# Nanobody mutations against a DUF2188 domain-containing protein

The target is a DUF2188 domain-containing protein from a Deltaproteobacteria bacterium.

Target sequence: MPEIKARIFEGHKFMWDGKEYPDQEQALKALKAYQEQNFEAKLVEEEGIFHIYTRRLVKEVVVEGKS

Starting nanobody, numbered sequentially: QVQLVESGGGPVEAGGSLRLSCAASGRTSSIKLVAWFRQAPGKEREFLSVLLWSGIPISIADSVKGRFTMSRDPAKITVYLQMNGLKPEDTAVYYCAAKRKLEISTRYTPSEFDDWGQGTQVTVSS

A model of the two together, with the target as the first chain:
């Protein structure tokens, strides 16, 4: 695996979580966990291996507010 | 090109049920994800639910969880949205959308989808 740690999705930078998921079920479970931790995440299949790229979401209780 | 046509909308009383259909045609082998969105008057399109084209459920919006169920008949090129316990706030145009890249997200926006149907109107009377 090359050291490519980031990808752009919809104009935003996402960081690879560093894991190679062997099947879709495991990858989907991890994706749901990121959603529950207030990350935006993308799951992609690359050459039969699933990768998850994440971006931290800003909480609405932050003074500046972001969406 | 993928063409999507929604049907099954119409008037319904509050508490009632409807099943929407989305018929796909054209290069349907290019479809990776399929989703339902809706747009109420004066509002932006709202994500409701998404499946893998294989029929595996991925996500459903909290606002409709427990009331709406998305499914696909693998023997047909048709996707369904079963809507139960309908409320006046569910009044909207419902859209079917397809994505040609296998990119599964924790949230979805309309700009991520490549092909869109023309929509079907659902009107829930009180």

All structures and effects on binding here are a prediction model's estimates, not measurements.

## The binder's CDR3 and CDR2 loops

Round 1 puts tyrosine in place of the binder's Thr106, which rests on the target's Leu31, Gln35 and Ala41 and hydrogen-bonds to the latter two. Relative to the starting design, the first reference, predicted affinity is lowered. No reliable pose emerges; the ring may be too large for this spot.

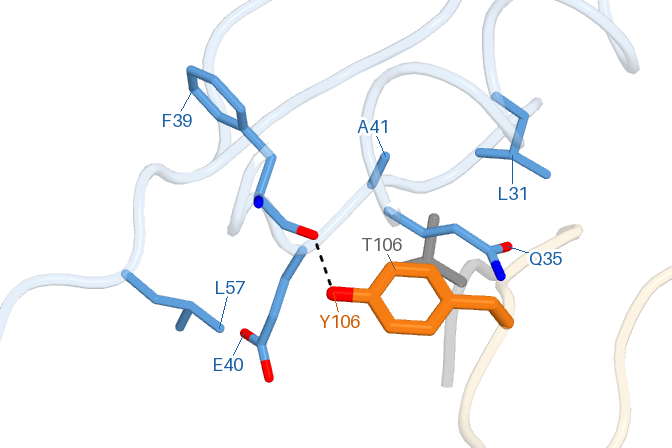
Tyrosine in place of Thr106 near the target's Leu31, Gln35 and Ala41, with the old side chain gray, the new one orange and target residues blue. Only one of the repeated predictions is pictured each time, with dashes for its possible hydrogen bonds; the discussion ignores those that don't recur across predictions.

Round 2 tries leucine in place of Glu103, which touches the target's Phe9 and Val44, and valine in place of Ile104, which touches its Leu28, Leu31 and Leu43. The computed call is better, and this becomes the reference. Leu103 meets the target's Phe9 and Lys42, while Val104 keeps its predecessor's contacts, including a backbone hydrogen bond to Leu43. Both suit a greasy surface, but neither can be credited alone.

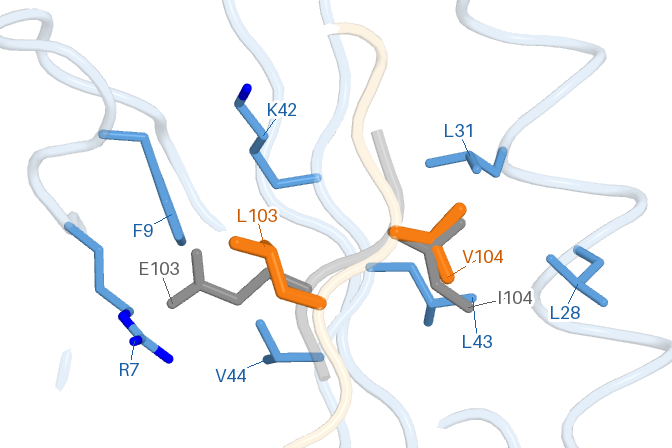
Leucine and valine in place of Glu103 and Ile104, near the target's Phe9, Leu31 and Leu43.

Round 3 combines tryptophan in place of Leu52 (grazing the target's Gln24 and Leu28), tyrosine in place of Leu103 (on its Phe9 and Lys42) and glutamine in place of Arg107 (salt-bridged to its Glu10). In silico, these should sharply lower affinity. Without a dependable pose, added bulk and lost charge are both suspects.

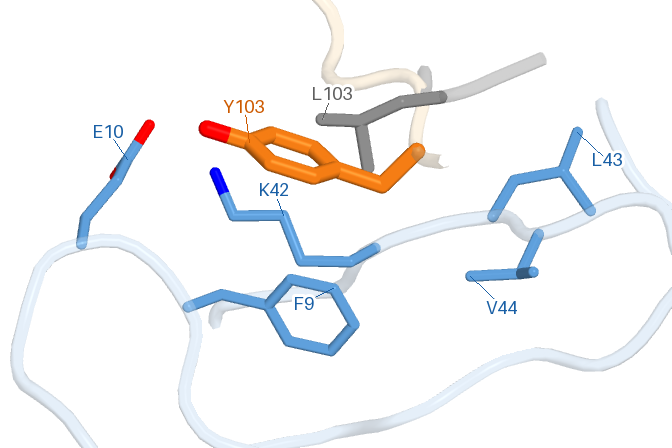
Tyrosine in place of Leu103, near the target's Phe9 and Lys42.

Round 4 tests phenylalanine in place of Leu102, which lies against the target's Glu45 and Phe50. The modelled binder becomes stickier, and the mutation is kept. Phe102 also reaches the target's Val44, and the binder's Thr106 regains contact with Gln35. A broader nonpolar face probably covers this patch better, even though the binder's Lys32 loses a salt bridge to Glu45.

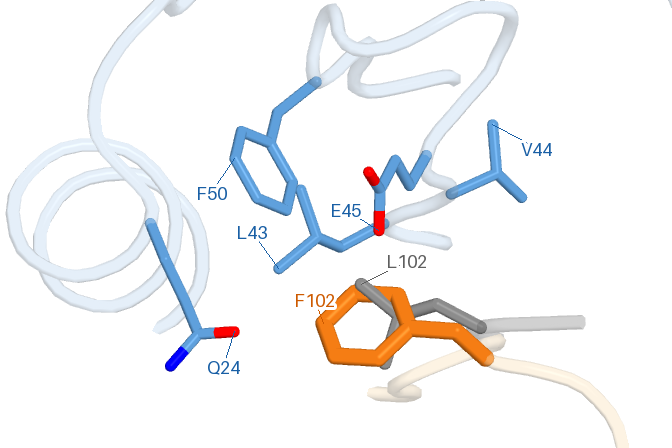
Phenylalanine in place of Leu102, near the target's Val44, Glu45 and Phe50.

Round 5 brings valine in place of Ile58 (on the target's Leu28), leucine in place of Phe102 (on its Val44, Glu45 and Phe50) and isoleucine in place of Val104 (on its Leu31 and Leu43). This makes for a much worse predicted binder. Ile104 reaches Leu28, but Val58 lets go of it, Leu102 misses Val44, and Thr106 loses its backbone bond to Ala41. Two new salt bridges apparently cannot compensate.

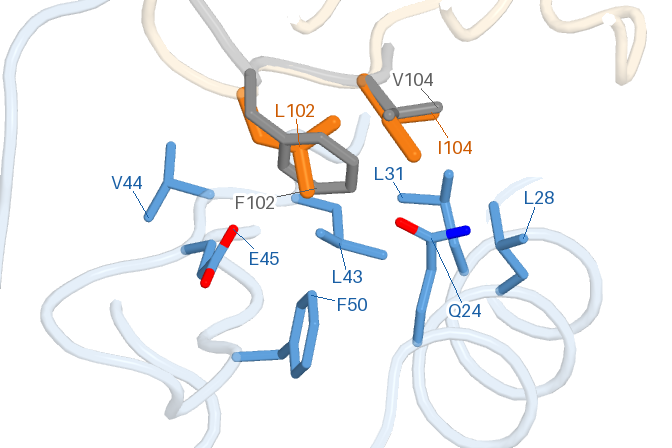
Isoleucine and leucine in place of Val104 and Phe102, near the target's Leu31, Leu43 and Phe50.

## Around the target's Glu10, Leu31 and Lys42

Round 6 considers tryptophan in place of Glu112, which pairs with the target's Lys42 but sits near the like-charged Glu10. Predicted affinity falls below the reference. Trp112 lies against both, and the binder's Leu103 loses touch with Lys42. A bulky ring may be a poor match for this charged corner.

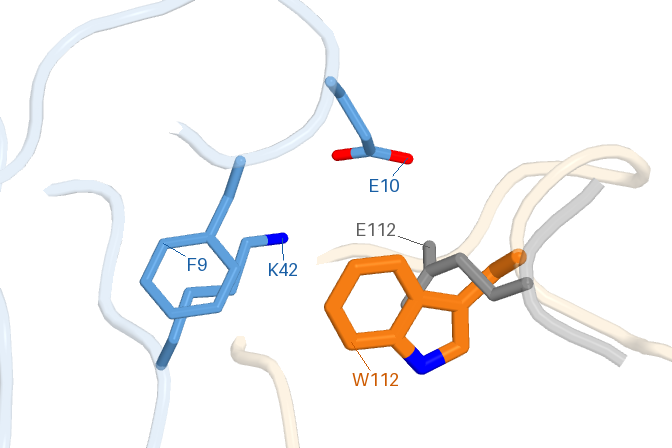
Tryptophan in place of Glu112, near the target's Glu10 and Lys42.

Round 7 puts glutamate in place of Val104, which nestles against the target's Leu31 and Leu43. The computed call is far worse. The model finds no convincing pose, plausibly because burying a charge between leucines is costly.

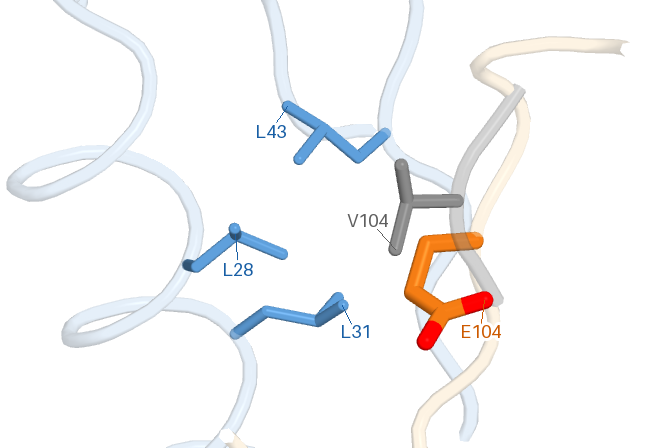
Glutamate in place of Val104, near the target's Leu28, Leu31 and Leu43.

Round 8 tries leucine in place of Ile58 (on the target's Leu28), proline in place of Lys101 (near its like-charged Arg7) and phenylalanine in place of Leu103 (on its Phe9 and Lys42). In silico, affinity should drop steeply. The pose is uncertain; proline could distort CDR3 or the ring could crowd it, but the mutations cannot be separated.

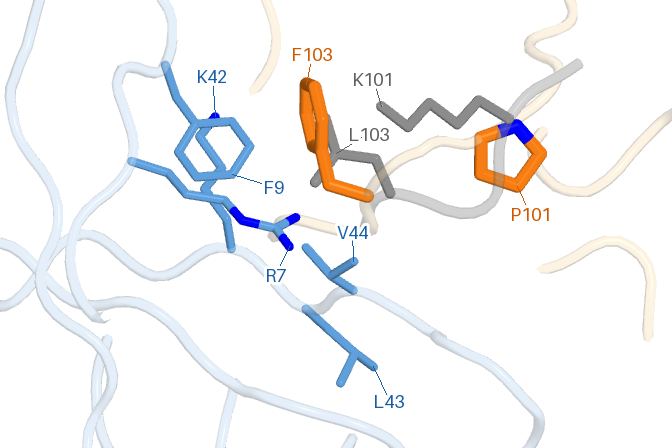
Phenylalanine and proline in place of Leu103 and Lys101, near the target's Arg7, Phe9 and Lys42.

Round 9 tests threonine in place of Ser105, which touches and hydrogen-bonds to the target's Lys42. The modelled binder is less sticky. Thr105 keeps the contact without the bond, and neighbouring Thr106 slips off the target's Leu31. The added methyl group may nudge the loop out of position.

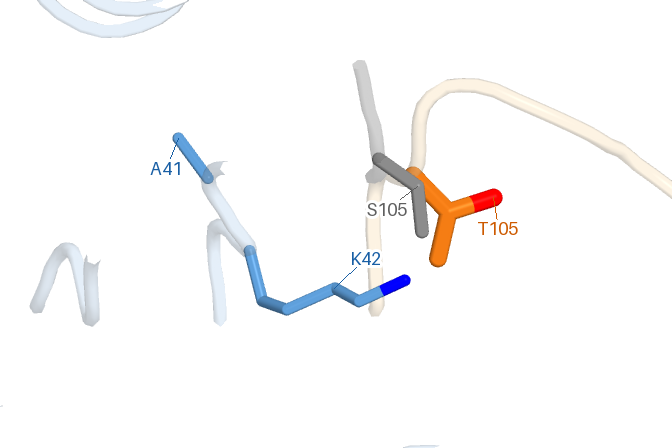
Threonine in place of Ser105, near the target's Ala41 and Lys42.

Round 10 puts glutamine in place of Glu112, which still sits between the target's Glu10 and Lys42. This makes for a better predicted binder and a new reference. Gln112 gives up the salt bridge to Lys42 and hydrogen-bonds to Glu10. Turning repulsion into a bond, with little change in size, likely outweighs the loss.

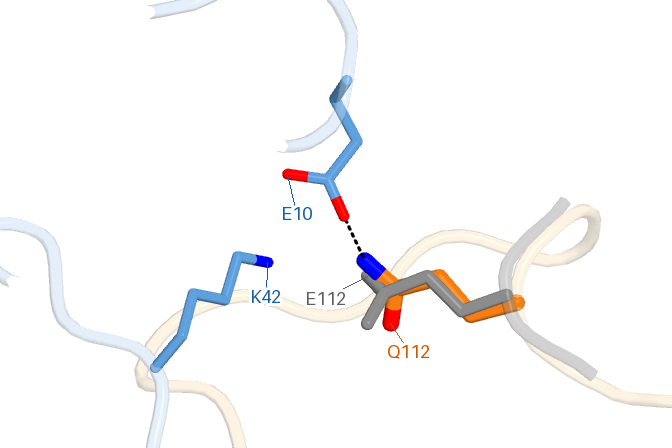
Glutamine in place of Glu112, near the target's Glu10 and Lys42.

## Along the target's strand from Ala41 to Glu45

Round 11 pairs aspartate in place of Phe102 (on the target's Leu43 to Glu45 and Phe50) with tyrosine in place of Leu103 (on its Phe9 and Lys42). Predicted affinity is greatly lowered. Tyr103 keeps those contacts and bonds to Glu10, while Asp102 only skims the strand and leaves Phe50. A short acid beside Glu45 is the likelier culprit, though it is not tested alone.

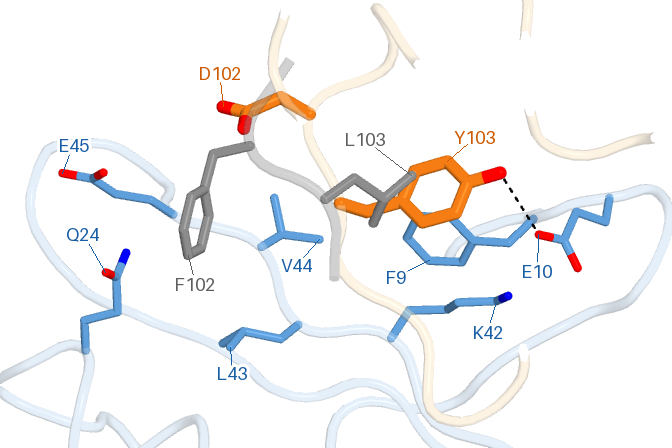
Tyrosine and aspartate in place of Leu103 and Phe102, near the target's Phe9, Glu10 and Glu45.

Round 12 returns to tyrosine in place of Thr106, which contacts the target's Leu31, Gln35 and Ala41. The computed call is much worse. Tyr106 lies along the target's helix at Leu31, Lys32 and Gln35, without threonine's hydrogen bonds, and Ser105 loses its bond to Lys42. The ring seems to pry the loop off the strand.

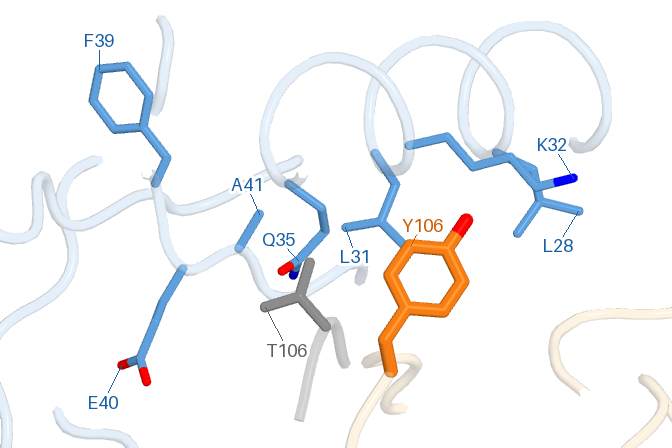
Tyrosine in place of Thr106, near the target's Leu31, Lys32 and Gln35.

Round 13 combines aspartate in place of Phe102 (on the target's Leu43 to Glu45 and Phe50), tryptophan in place of Ser105 (bonded to its Lys42) and tyrosine in place of Thr106 (bonded to its Gln35 and Ala41). In silico, these should cut affinity heavily. No trustworthy pose remains, perhaps because several anchors go at once.

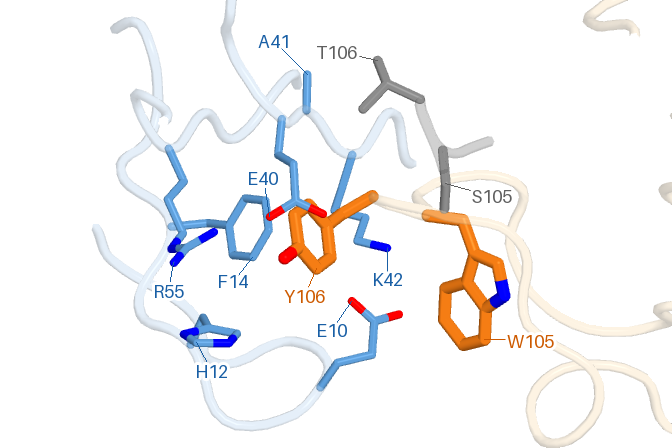
Tyrosine and tryptophan in place of Thr106 and Ser105, overlaid on the reference pose near the target's Glu40, Ala41 and Lys42.

Round 14 tries tryptophan in place of Val104, which sits against the target's Leu31 and Leu43. The modelled binder is far less sticky. It cannot be placed with confidence, suggesting that the space between helix and strand limits size as well as charge.

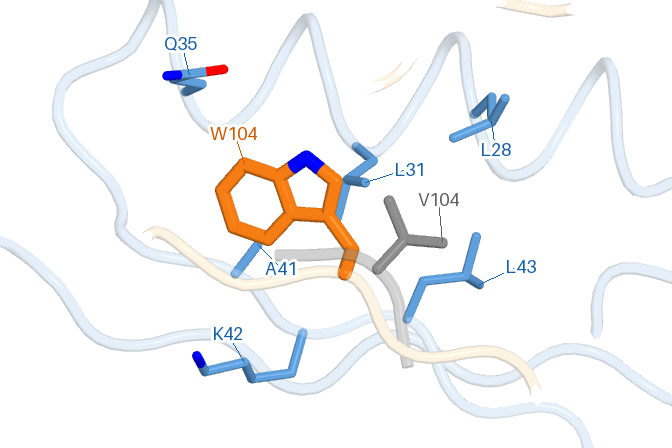
Tryptophan in place of Val104, near the target's Leu28, Leu31 and Leu43.

Round 15 brings valine in place of Ile58 (on the target's Leu28), arginine in place of Lys101 (near its Arg7) and glutamate in place of Leu103 (on its Phe9 and Lys42). This makes for a better predicted binder, and all three carry forward. Val58 and Arg101 make no lasting target contact. Glu103 touches Phe9 and Val44 and forms a salt bridge with Lys42, despite nearby Glu10. It may benefit from Gln112 no longer competing for that lysine, but its share is not isolated.

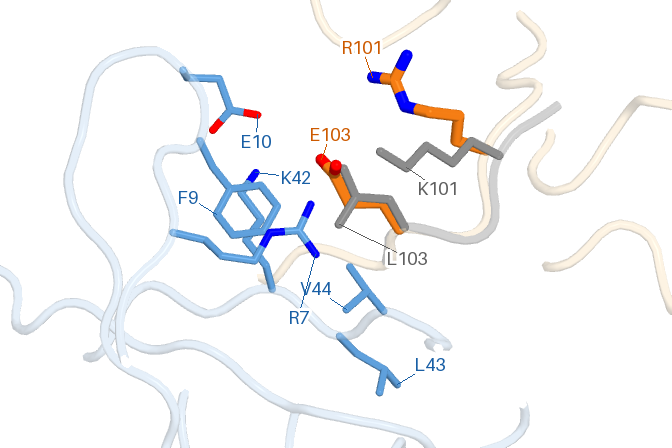
Glutamate and arginine in place of Leu103 and Lys101, near the target's Arg7, Phe9 and Lys42.

## Beside the target's Phe50 and Lys42

Round 16 considers leucine in place of Phe102, which covers the target's Val44, Glu45 and Phe50. Predicted affinity falls far below the reference. No firm pose survives, although earlier designs dock with leucine here, so this version may depend more on the ring.

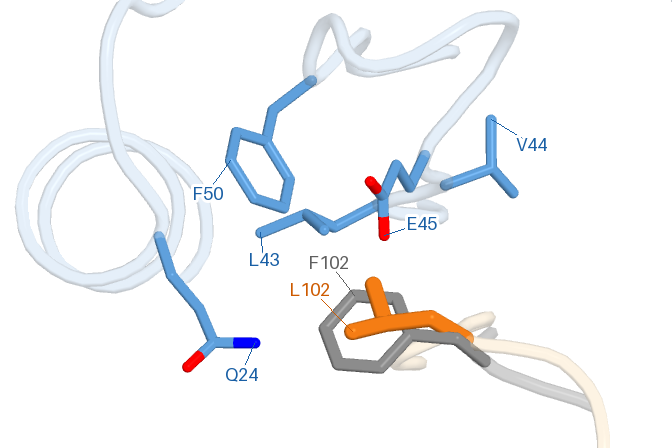
Leucine in place of Phe102, near the target's Val44, Glu45 and Phe50.

Round 17 revisits threonine in place of Ser105, the hydrogen-bond partner of the target's Lys42. The computed call is far worse. This time Thr105 keeps the bond, but Glu103 loses its salt bridge to Lys42, and CDR2 gains contacts with the target's helix. As in round 9, extra bulk seems to shift the binder.

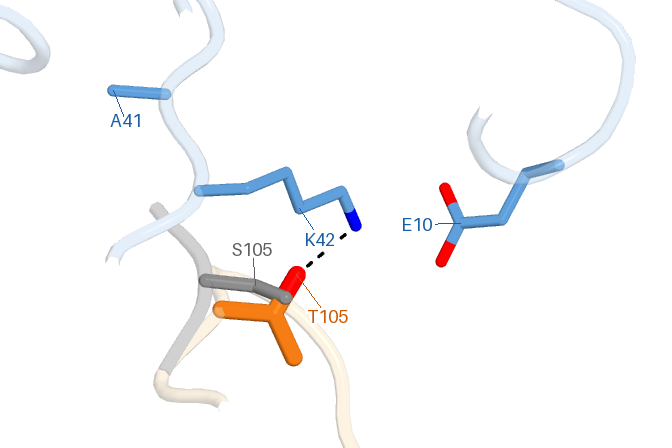
Threonine in place of Ser105, near the target's Glu10, Ala41 and Lys42.

Round 18 puts methionine in place of the same Ser105, bonded to the target's Lys42. In silico, this should lower affinity greatly. Met105 touches Lys42 without bonding, and Glu103 comes away from Phe9 and Lys42. CDR2 again gains contacts, consistent with a similar shift.

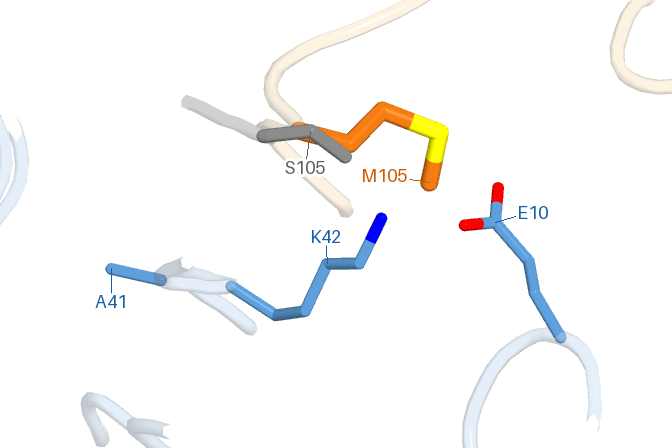
Methionine in place of Ser105, near the target's Glu10, Ala41 and Lys42.

## The whole interface

The best design comes from round 15, with a confidently modelled interface and far better predicted binding than the start. It carries Val58, Arg101, Phe102, Val104 and Gln112, with Glu103 restored.

Final sequence: QVQLVESGGGPVEAGGSLRLSCAASGRTSSIKLVAWFRQAPGKEREFLSVLLWSGIPVSIADSVKGRFTMSRDPAKITVYLQMNGLKPEDTAVYYCAAKRRFEVSTRYTPSQFDDWGQGTQVTVSS

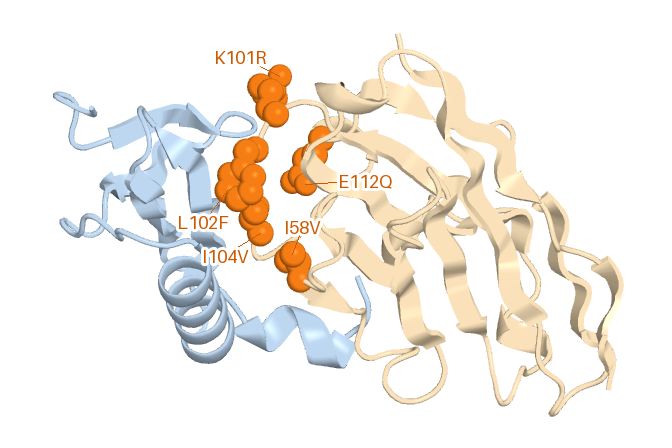
The final complex, with the target pale blue, the binder pale orange and side chains that differ from the start as orange spheres.

The predictions favor a CDR3 that lies along the target's strand, with backbone hydrogen bonds from binder positions 104 and 106 to the target's Leu43 and Ala41. They favor phenylalanine at 102 against the target's Phe50, a compact hydrophobic residue at 104 between its Leu31 and Leu43, serine at 105 beside its Lys42, and threonine at 106 by its Gln35 and Ala41.

Around this core, the models prefer neutral, polar glutamine at 112 facing the target's Glu10. Position 103 accepts leucine or glutamate depending on context, and the binder's Arg107 ends up paired with the target's Glu40.

The predictions disfavor charge at 104, large rings at 104, 106 or 112, and enlarging Ser105 even by a methyl group. Aspartate at 102, proline at 101 and aromatics at 103 appear only in unfavorable combinations, so their individual costs remain uncertain.